Shaping an antibody against ribosomal protein uL22

How can a binder cover exposed hydrophobic side chains while satisfying the charges and backbone groups beside them? That is the problem posed by a site of helices and loop on bacterial large ribosomal subunit protein uL22. The binder here is an antibody Fv. However plausible, all structures and binding effects below are computed, not measured.

Target: MEFKAEAKYIKVSPQKARLVVDLIRGKKVYDAINILKFTKKKSANPVYKLLKSALANASSTGRVDIDNLIVRKINVDMSLSLKRLMPKAMGRGATIKKRMSNIKIVLEEI

Starting design: VH: QVQLVQSGAEVKKPGASVKVSCKAFGYTDTISFIHWVRQAPGQGLEWVGWIFIILDIPRYAQKFQGRVTMTRDTSISTAYMELSRLRSDDTAVYYCARRIVAGGKYFESWGQGTMVTVSS VL: DIQMTQSPSSVSASVGDRVTIACQASQYISKKLNWYQQRPGKAPQLLIYAATTLHSGVPSRFSGSGSGTDFTLTINSLQPEDFATYYCQQSLYNIFTFGGGTKLEIK

Backbone model:
């Protein structure tokens, strides 16, 4: 009775992604949809697409009531970090990191 | 209250396709499904499938799997049902009906129906 | 798919009569059953949902009962506007199936 999905290498830092996923943890799926639809954060769209993917997996079975699904688990892990050099206009190069996220969601029927 | 208005009657030959539209009026931004239900002349109601509007996720009755496609265009509040490889026994009135997720699992609002006639 | 069997297929009755329509599911559906009324040339209209709950604006002469596999729609004191076709509909697992219908005709 669990339905899972994962998004890897999301171009949003884990810290920023967690702000959004924490809003929907434990919510009914239709409440989570409303929260994400009206959230004005960059990471809301990847999380929305992830929820859509998990719900599509659930709806493809003939034996689940998709109206009674909740976001049982949603976790953000650090993924790949991209390294970039700062432009030479500052006199010398510096390394900066662009952190990415892996997000896992688990839907469960109550 | 939400009102559903469907496209006009269609006459088709066997083997053709038909696309019926269902436009919603007077609704708020509510999470909902549009269902399609057909009724052959003198016969009962038959569920064809649904589309979950906000996520663009359809589900079809097994009988219609492979011949039906349900889509929507949220910018004009319109859902569509396309049925391909038409046969004479597809002649029916096709209804759209709306279900709100936060409500029960019932069809409160119905379209007026679209007659589709398949004949040589 | 869950099959829904309605009986009778038709019934003749007079104004003021009590009419009972049965609906049987091919498997356990709890209380996930709705009743609709359809007048000739019109779209169906909801009467009862969750087996027993009257939809807003439906007269109290309509009642629903049952759970599991066996369900009943009862119309007490039949009125002229009640002559229509009645359908049960199951909604388990977001897969919807209608019964064959029961035509209620004036005697």
């Amino acid at each position: 009775m669990e339905f899972k999905a994962e998004a890897k290498y999301i171009k949003v830092s884990p810290q920023k992604a967690r702000l959004v996923v924490d809003l929907i943890r434990g919510k009914k799926v239709y409440d989570a949809i409303n929260i994400l639809k009206f959230t004005k954060k960059k990471s809301a769209n990847p999380v929305y697409k992830l929820l859509k993917s998990a719900l599509a997996n659930a709806s493809s079975t003939g034996r689940v009531d998709i109206d009674n699904l909740i976001v049982r688990k949603i976790n953000v892990d650090m993924s790949l970090s991209l390294k970039r050099l700062m432009p030479k206009a500052m006199g010398r190069g510096a390394t900066i990191k662009k952190r990415m996220s892996n997000i896992k969601i688990v839907l469960e029927e109550i | 209250q939400v009102q559903l208005v469907q496209s006009g009657a269609e006459v088709k030959k066997p083997g053709a396709s038909v696309k019926v539209s269902c436009k919603a009026f007077g609704y708020t931004d509510t999470i909902s499904f549009i269902h399609w239900v057909r009724q052959a002349p003198g016969q009962g109601l038959e569920w064809v499938g649904w589309i979950f509007i906000i996520l663009d996720i359809p589900r079809y009755a097994q009988k219609f799997q492979g011949r039906v496609t349900m889509t929507r265009d949220t910018s004009i509040s319109t859902a569509y049902m396309e049925l391909s490889r038409l046969r004479s026994d597809d002649t029916a009135v096709y209804y759209c009906a709306r279900r709100i997720v936060a409500g029960g699992k019932y069809f409160e609002s119905w379209g007026q129906g679209t007659m589709v006639t398949v004949s040589s | 798919d869950i099959q829904m069997t309605q009986s009778p297929s038709s019934v003749s009755a007079s104004v003021g009569d009590r009419v009972t329509i049965a609906c049987q599911a091919s498997q356990y559906i709890s209380k996930k059953l709705n009743w609709y009324q359809q007048r000739p040339g019109k779209a169906p209209q909801l009467l009862i949902y969750a087996a027993t709950t009257l939809h807003s604006g439906v007269p109290s002469r309509f009642s629903g009962s049952g759970s599991g596999t066996d369900f009943t729609l009862t119309i007490n004191s039949l009125q002229p506007e009640d002559f229509a076709t009645y359908y049960c509909q199951q909604s388990l697992y977001n897969i919807f199936t209608f019964g064959g219908g029961t035509k209620l005709e004036i005697k």

Numbering is sequential along each chain. Binder residues are marked heavy or light, and all others belong to the target. Each candidate is made from and compared with the reference, the best design so far. Replacements come in pairs, so their separate effects can only be inferred.

What does heavy L55G/light Y93R do, given that the leucine touches target Ile33, Tyr48 and Lys52, and the tyrosine Arg63 and Val64? Predicted binding is weaker. The binder shifts, glycine only grazes Ala56 and Ser59, and arginine finds no steady partner. Lost packing is the likely cost.

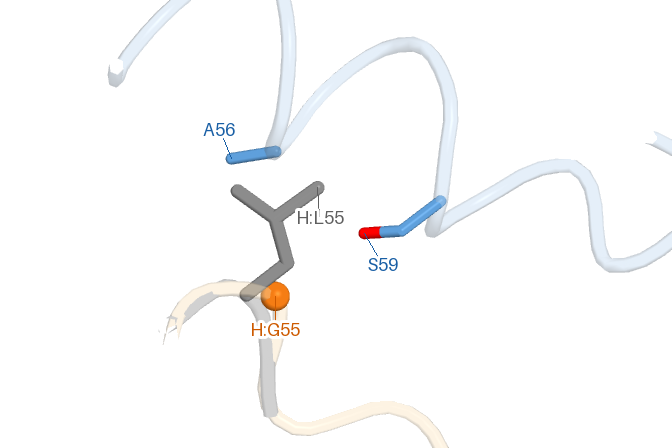
Heavy L55G near Ala56 and Ser59, with the old binder overlaid on the new pose (old side chain gray, new orange, target blue). Here and below, any dashes link polar atoms that lie close in one sampled model; some don't hold up in repeat predictions, and the text doesn't count them.

Heavy Ile57 rests on Ala56, while light Asn94 hydrogen-bonds to Asp67 and the Ile66 backbone. How does heavy I57V/light N94S fare? It scores below the reference. Valine meets Lys52, but serine seems too short to keep those bonds.

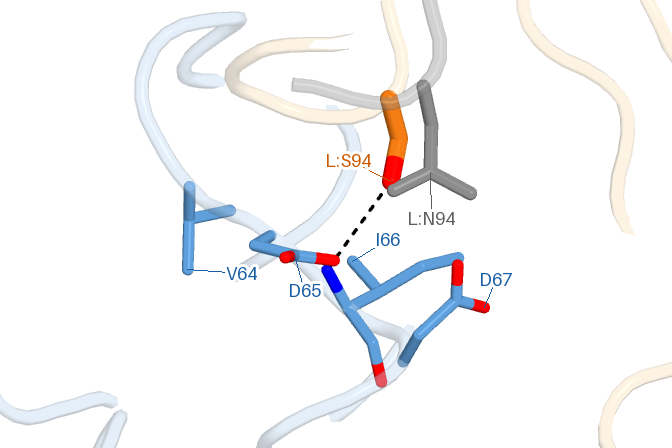
Light N94S beside target Val64, Asp65, Ile66 and Asp67.

What follows from heavy W50Y/light Y93S, replacing one ring against Ile66 and another against Arg63 and Val64? The predicted effect is negative. The new tyrosine hardly reaches Ile66 and serine makes no lasting contact, suggesting poorer coverage of the target loop.

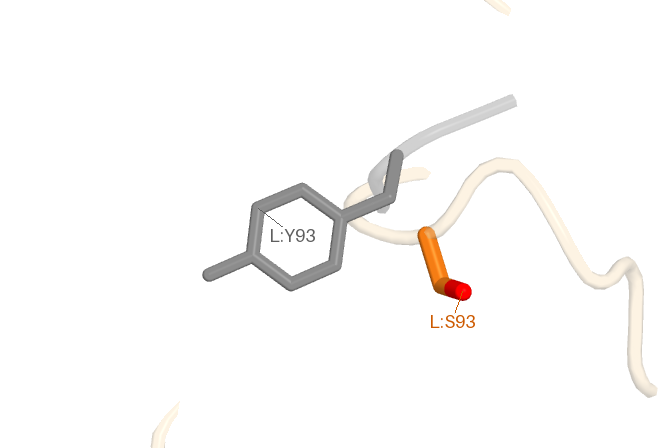
Light Y93S, with the old binder overlaid on the new pose and no target residue close enough to draw.

Heavy Leu55 lies against the helices, and heavy Arg59 hydrogen-bonds to the backbone of Ser59 and Thr61. What of heavy L55Q/R59T? This candidate scores far below the reference. No reliable pose emerges, so contacts cannot explain the drop.

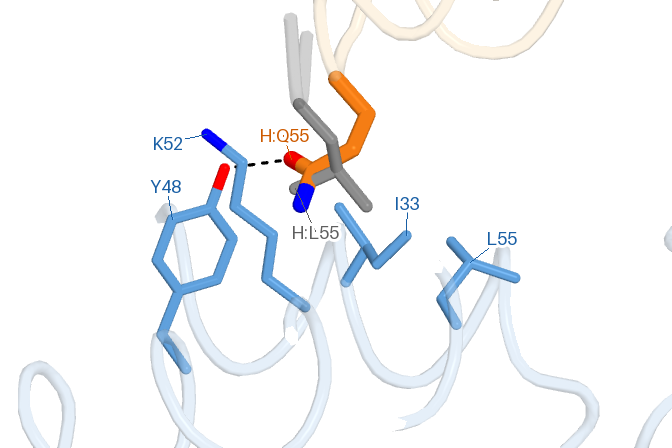
Heavy L55Q with target Ile33, Tyr48, Lys52 and Leu55.

How does heavy I57E/light N94Q compare, changing the residue on Ala56 and the one bonded to Ile66 and Asp67? It is predicted to diminish binding. Glutamate hydrogen-bonds to Ser59 and glutamine to the Val64 backbone, but these apparently do not repay the contacts given up.

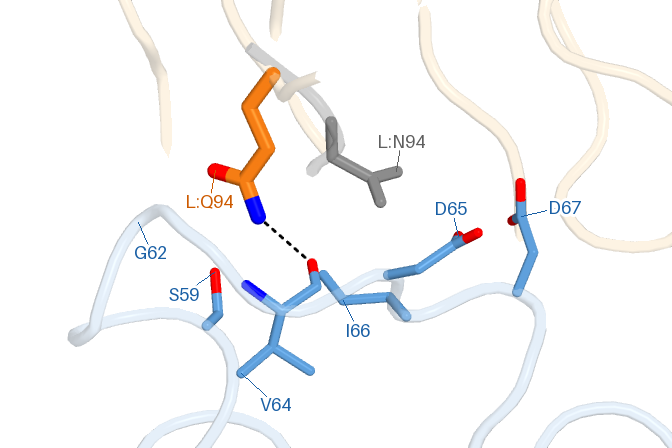
Light N94Q among target Gly62, Val64, Ile66 and Asp67.

Heavy Val101 touches only Tyr30, and light Tyr93 covers Arg63 and Val64. What happens with heavy V101W/light Y93V? Predicted binding is stronger, and this candidate becomes the reference. Tryptophan spans target Val29, Tyr30, Leu55, Ile66 and Asp67, also bonding to the Asp67 backbone. Filling this largely hydrophobic patch probably outweighs the losses: light Val93 keeps only Arg63, and light Lys32 gives up its salt bridge to Asp65.

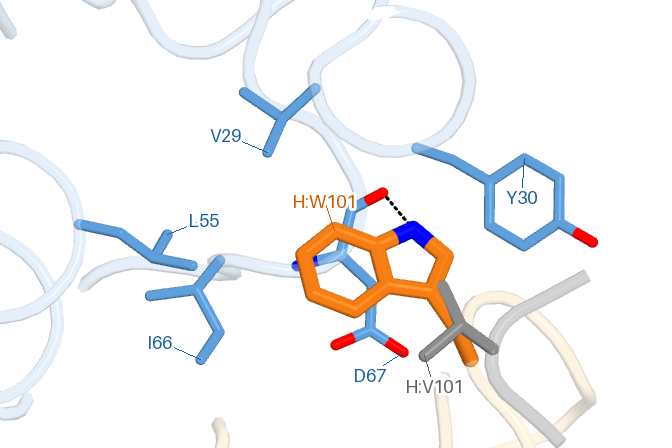
Heavy V101W with target Val29, Tyr30, Leu55, Ile66 and Asp67.

Where does heavy D29Y/F33H rank, when the aspartate skims Tyr30 and the phenylalanine presses on Ile66? It scores far below the reference. The pose is uncertain, so a poor match between polar histidine and Ile66 is only a guess.

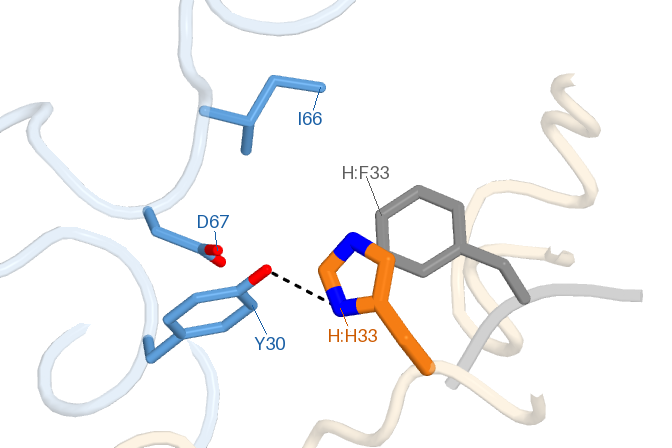
Heavy F33H near target Tyr30, Ile66 and Asp67.

Heavy Ile57 now touches target Lys52, Leu55 and Ala56, while heavy Trp101 fills the patch around Tyr30. What does heavy I57L/W101V do? The predicted effect is strongly negative. Leucine loses Lys52 and valine reaches only Tyr30, which supports the idea that this patch needs a large side chain.

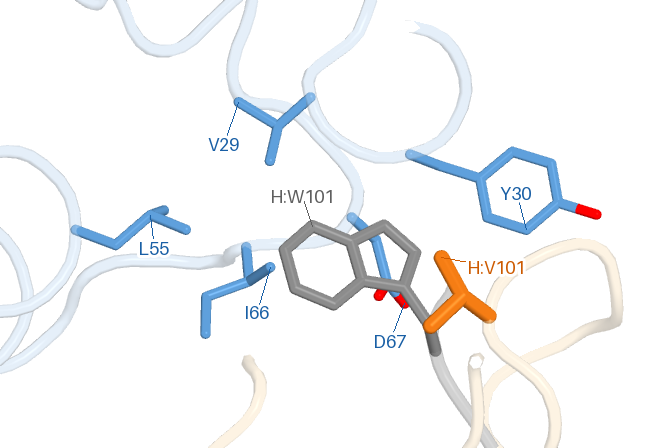
Heavy W101V with target Val29, Tyr30, Leu55, Ile66 and Asp67.

What about heavy R59L/K105D, where the arginine engages Ser59 and Ser60 and the lysine forms a salt bridge with Asp65? Predicted binding is much weaker. Leucine settles against Gly62, while aspartate has no stable contact and may be repelled by Asp65 and Asp67.

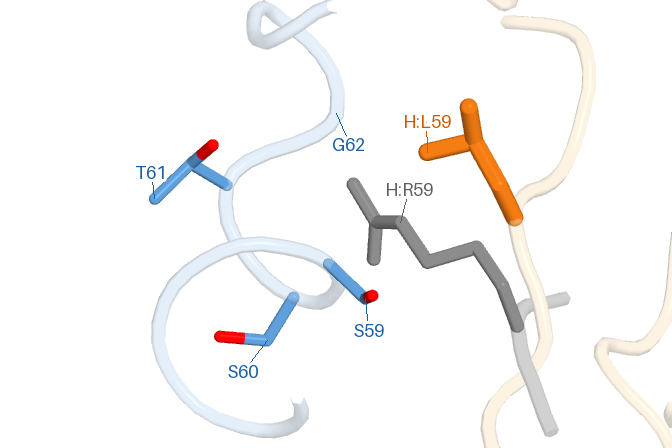
Heavy R59L beside target Ser59, Ser60, Thr61 and Gly62.

Heavy Leu55 sits against Tyr48 and Lys52, and heavy Arg59 against Ser59 and Ser60. How does heavy L55Y/R59P perform? It is predicted to diminish binding sharply. There is no dependable pose to interpret, although tyrosine could crowd the helix and proline could distort the binder's backbone.

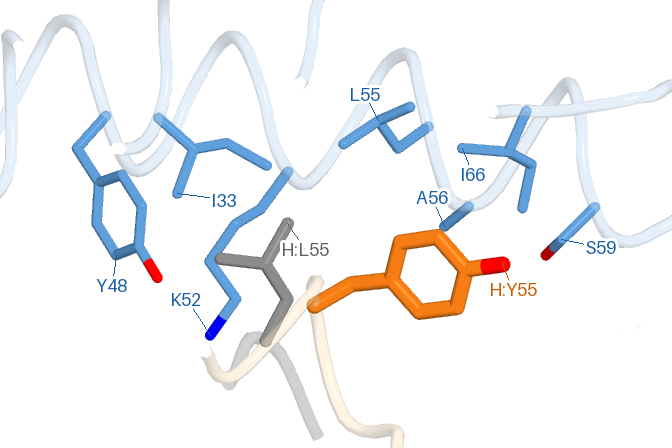
Heavy L55Y with target residues including Ile33, Tyr48 and Lys52.

Light Asn94 bonds to Ile66 and Asp67, and light Ile95 leans on Gly62. What comes of light N94L/I95H? The candidate scores far below the reference. Leucine touches Asp65, but its side chain cannot hydrogen-bond, and histidine finds no steady contact. Both probably loosen the hold on the loop.

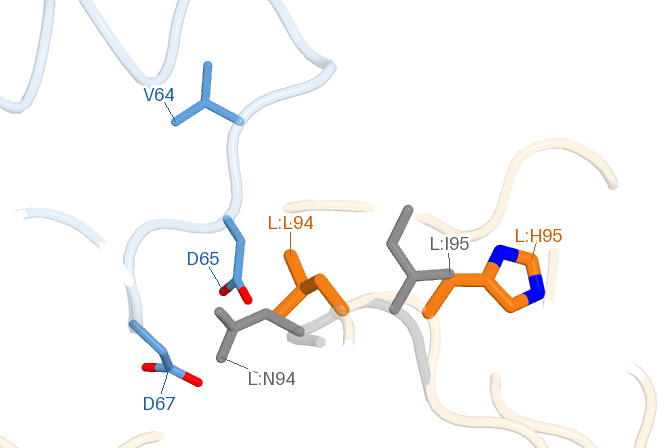
Light N94L/I95H near target Val64, Asp65 and Asp67, with the old binder overlaid on the new pose.

What is expected of heavy D29G/K105D, replacing a marginal neighbor of Tyr30 and the salt-bridge partner of Asp65? Predicted binding is far weaker. Neither new residue holds a contact. Since the original aspartate touched so little, reversing the lysine's charge is the likelier cause.

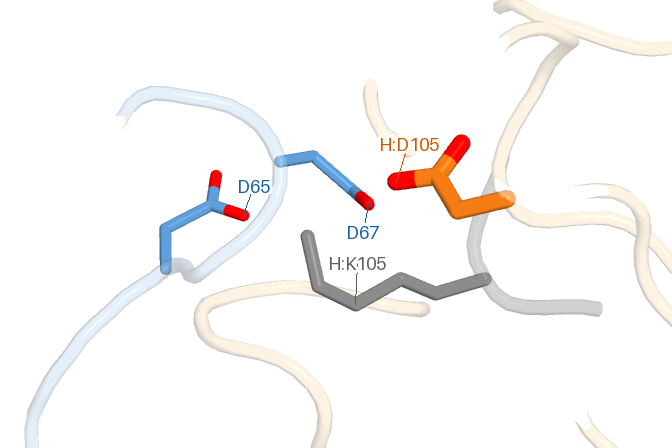
Heavy K105D beside target Asp65 and Asp67.

Heavy Ile31 covers Tyr30 and Ile33, and heavy Ile57 covers target Lys52, Leu55 and Ala56. Which way does heavy I31V/I57F go? Its predicted effect is strongly negative. Valine keeps both partners, but phenylalanine moves to Ser59, and heavy Trp50 and heavy Phe52 lose packing. The added ring may disturb its neighbors.

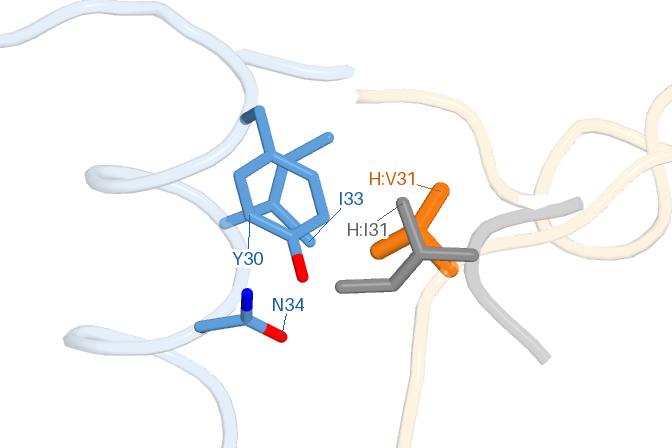
Heavy I31V with target Tyr30, Ile33 and Asn34.

How does heavy F33M/K105N fare, exchanging a ring on Ile66 and the lysine paired with Asp65? It scores far below the reference. Methionine still reaches Ile66, whereas asparagine merely brushes Asp65 and Asp67. Losing the salt bridge may be costly even without repulsion, though the ring could matter too.

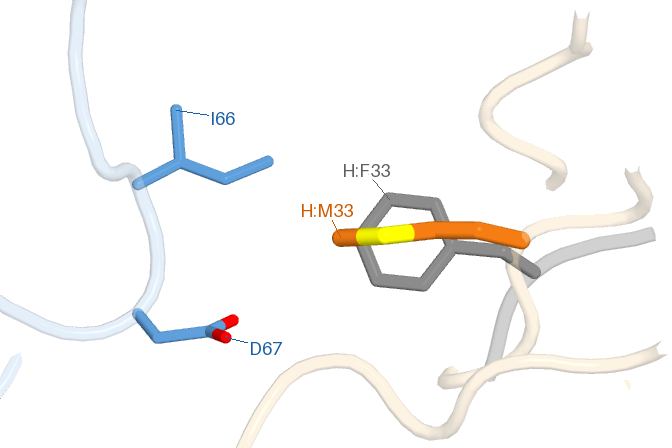
Heavy F33M near target Ile66 and Asp67.

Heavy Phe33 meets Ile66, and heavy Ile57 meets the helix around Ala56. What does heavy F33R/I57V bring? Predicted binding is much weaker. No trustworthy pose shows why, but burying a charge against Ile66 would plausibly be expensive.

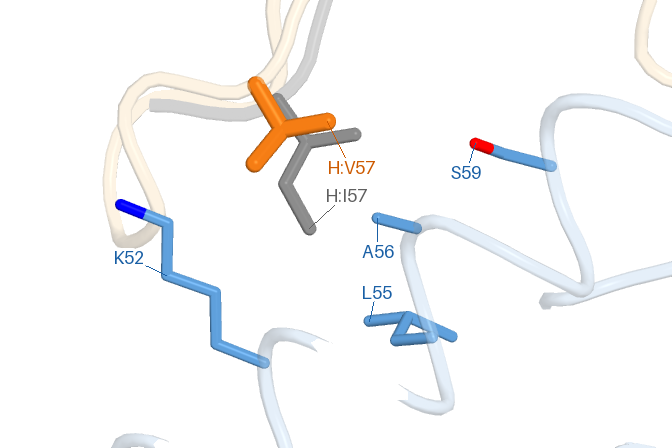
Heavy I57V overlaid on the earlier design's pose, with target Lys52, Leu55, Ala56 and Ser59.

What happens with heavy I54D/light V93Y, where the isoleucine touches Ile33 and Lys37 and the valine touches Arg63? The pair is predicted to boost binding and is carried into the reference. Aspartate forms a salt bridge with Lys37, and its backbone bonds to Tyr48. The restored tyrosine covers Gly62, Arg63 and Val64. Charge pairing and broader packing may both contribute.

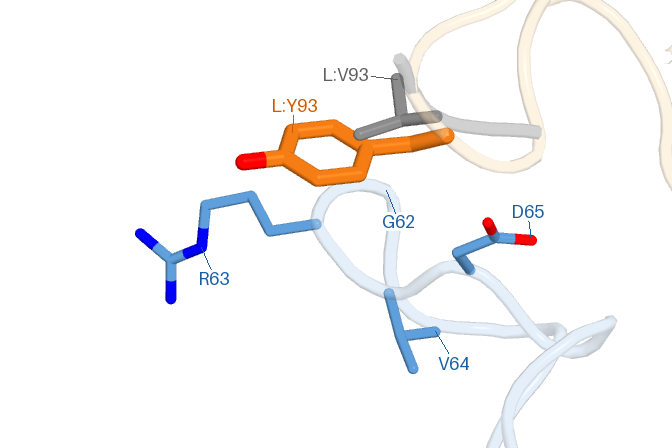
Light V93Y beside target Gly62, Arg63, Val64 and Asp65.

Heavy Arg59 now bonds to the backbone of Ser59 and Ser60, and light Asn94 to that of Thr61, Val64 and Ile66. What of heavy R59P/light N94S? The predicted effect is strongly negative. Proline scarcely meets Ser59, and serine keeps only the backbone bond to Val64. Bonds to Tyr48 and Lys52 also vanish, suggesting that the disturbance spreads.

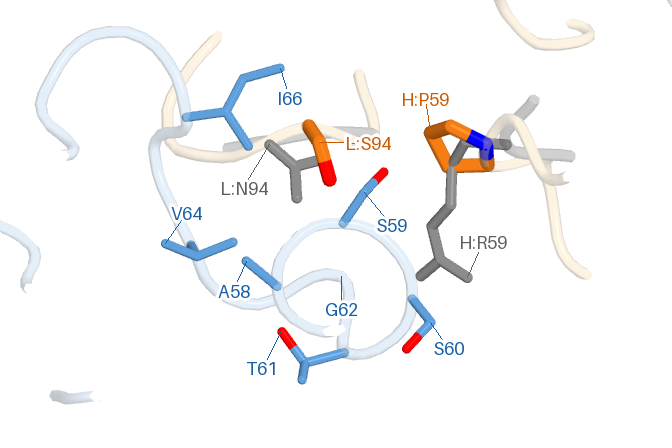
Heavy R59P/light N94S with target residues including Ser59, Thr61, Val64 and Ile66.

How does heavy R59Y/W101F compare, replacing the arginine on Ser59 and Ser60 and the tryptophan in the Tyr30 patch? It scores above the reference and takes its place. Tyrosine lies along Ser59, Ser60 and Gly62, while phenylalanine retains Val29, Tyr30, Ile66 and Asp67. Aromatic packing apparently makes up for the hydrogen bonds both old residues supplied.

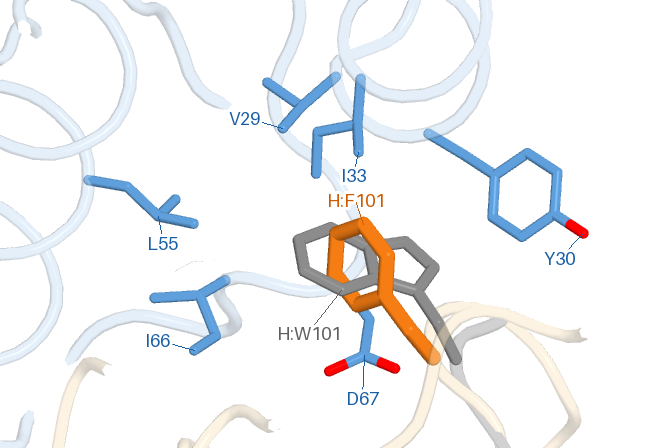
Heavy W101F among target residues including Val29, Tyr30, Ile66 and Asp67.

That candidate is the best overall. It differs from the start by heavy I54D/R59Y/V101F, and its predicted binding is far stronger, with a confidently modelled interface.

Final design: VH: QVQLVQSGAEVKKPGASVKVSCKAFGYTDTISFIHWVRQAPGQGLEWVGWIFIDLDIPYYAQKFQGRVTMTRDTSISTAYMELSRLRSDDTAVYYCARRIFAGGKYFESWGQGTMVTVSS VL: DIQMTQSPSSVSASVGDRVTIACQASQYISKKLNWYQQRPGKAPQLLIYAATTLHSGVPSRFSGSGSGTDFTLTINSLQPEDFATYYCQQSLYNIFTFGGGTKLEIK

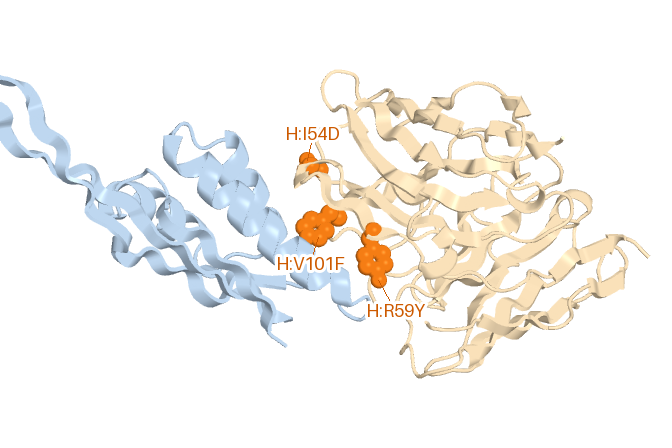
The final complex, with the target pale blue, the binder pale orange and side chains that differ from the start as orange spheres.

For this target, the predictions favor a hydrophobic center edged with matching charges. An aromatic residue at heavy 101 covers Val29, Tyr30 and Ile66, supported by heavy Phe33 and heavy Trp50 on Ile66. Heavy Ile31, heavy Phe52, heavy Leu55 and heavy Ile57 supply nonpolar packing along the helices. At the edges, heavy Asp54 pairs with Lys37, heavy Arg99 with Asp67 and heavy Lys105 with Asp65. The stretch from Ser59 to Val64 appears to suit tyrosines at heavy 59 and light 93, with light Asn94 bonding to its backbone.

Although no replacement is tested alone, the predictions argue against losing the positive charge at heavy 105, placing polar residues at heavy 33 or proline at heavy 59, and shrinking heavy 101 to valine. They also favor keeping heavy Leu55, heavy Ile57 and light Asn94, since every candidate that changes one of them scores below its reference.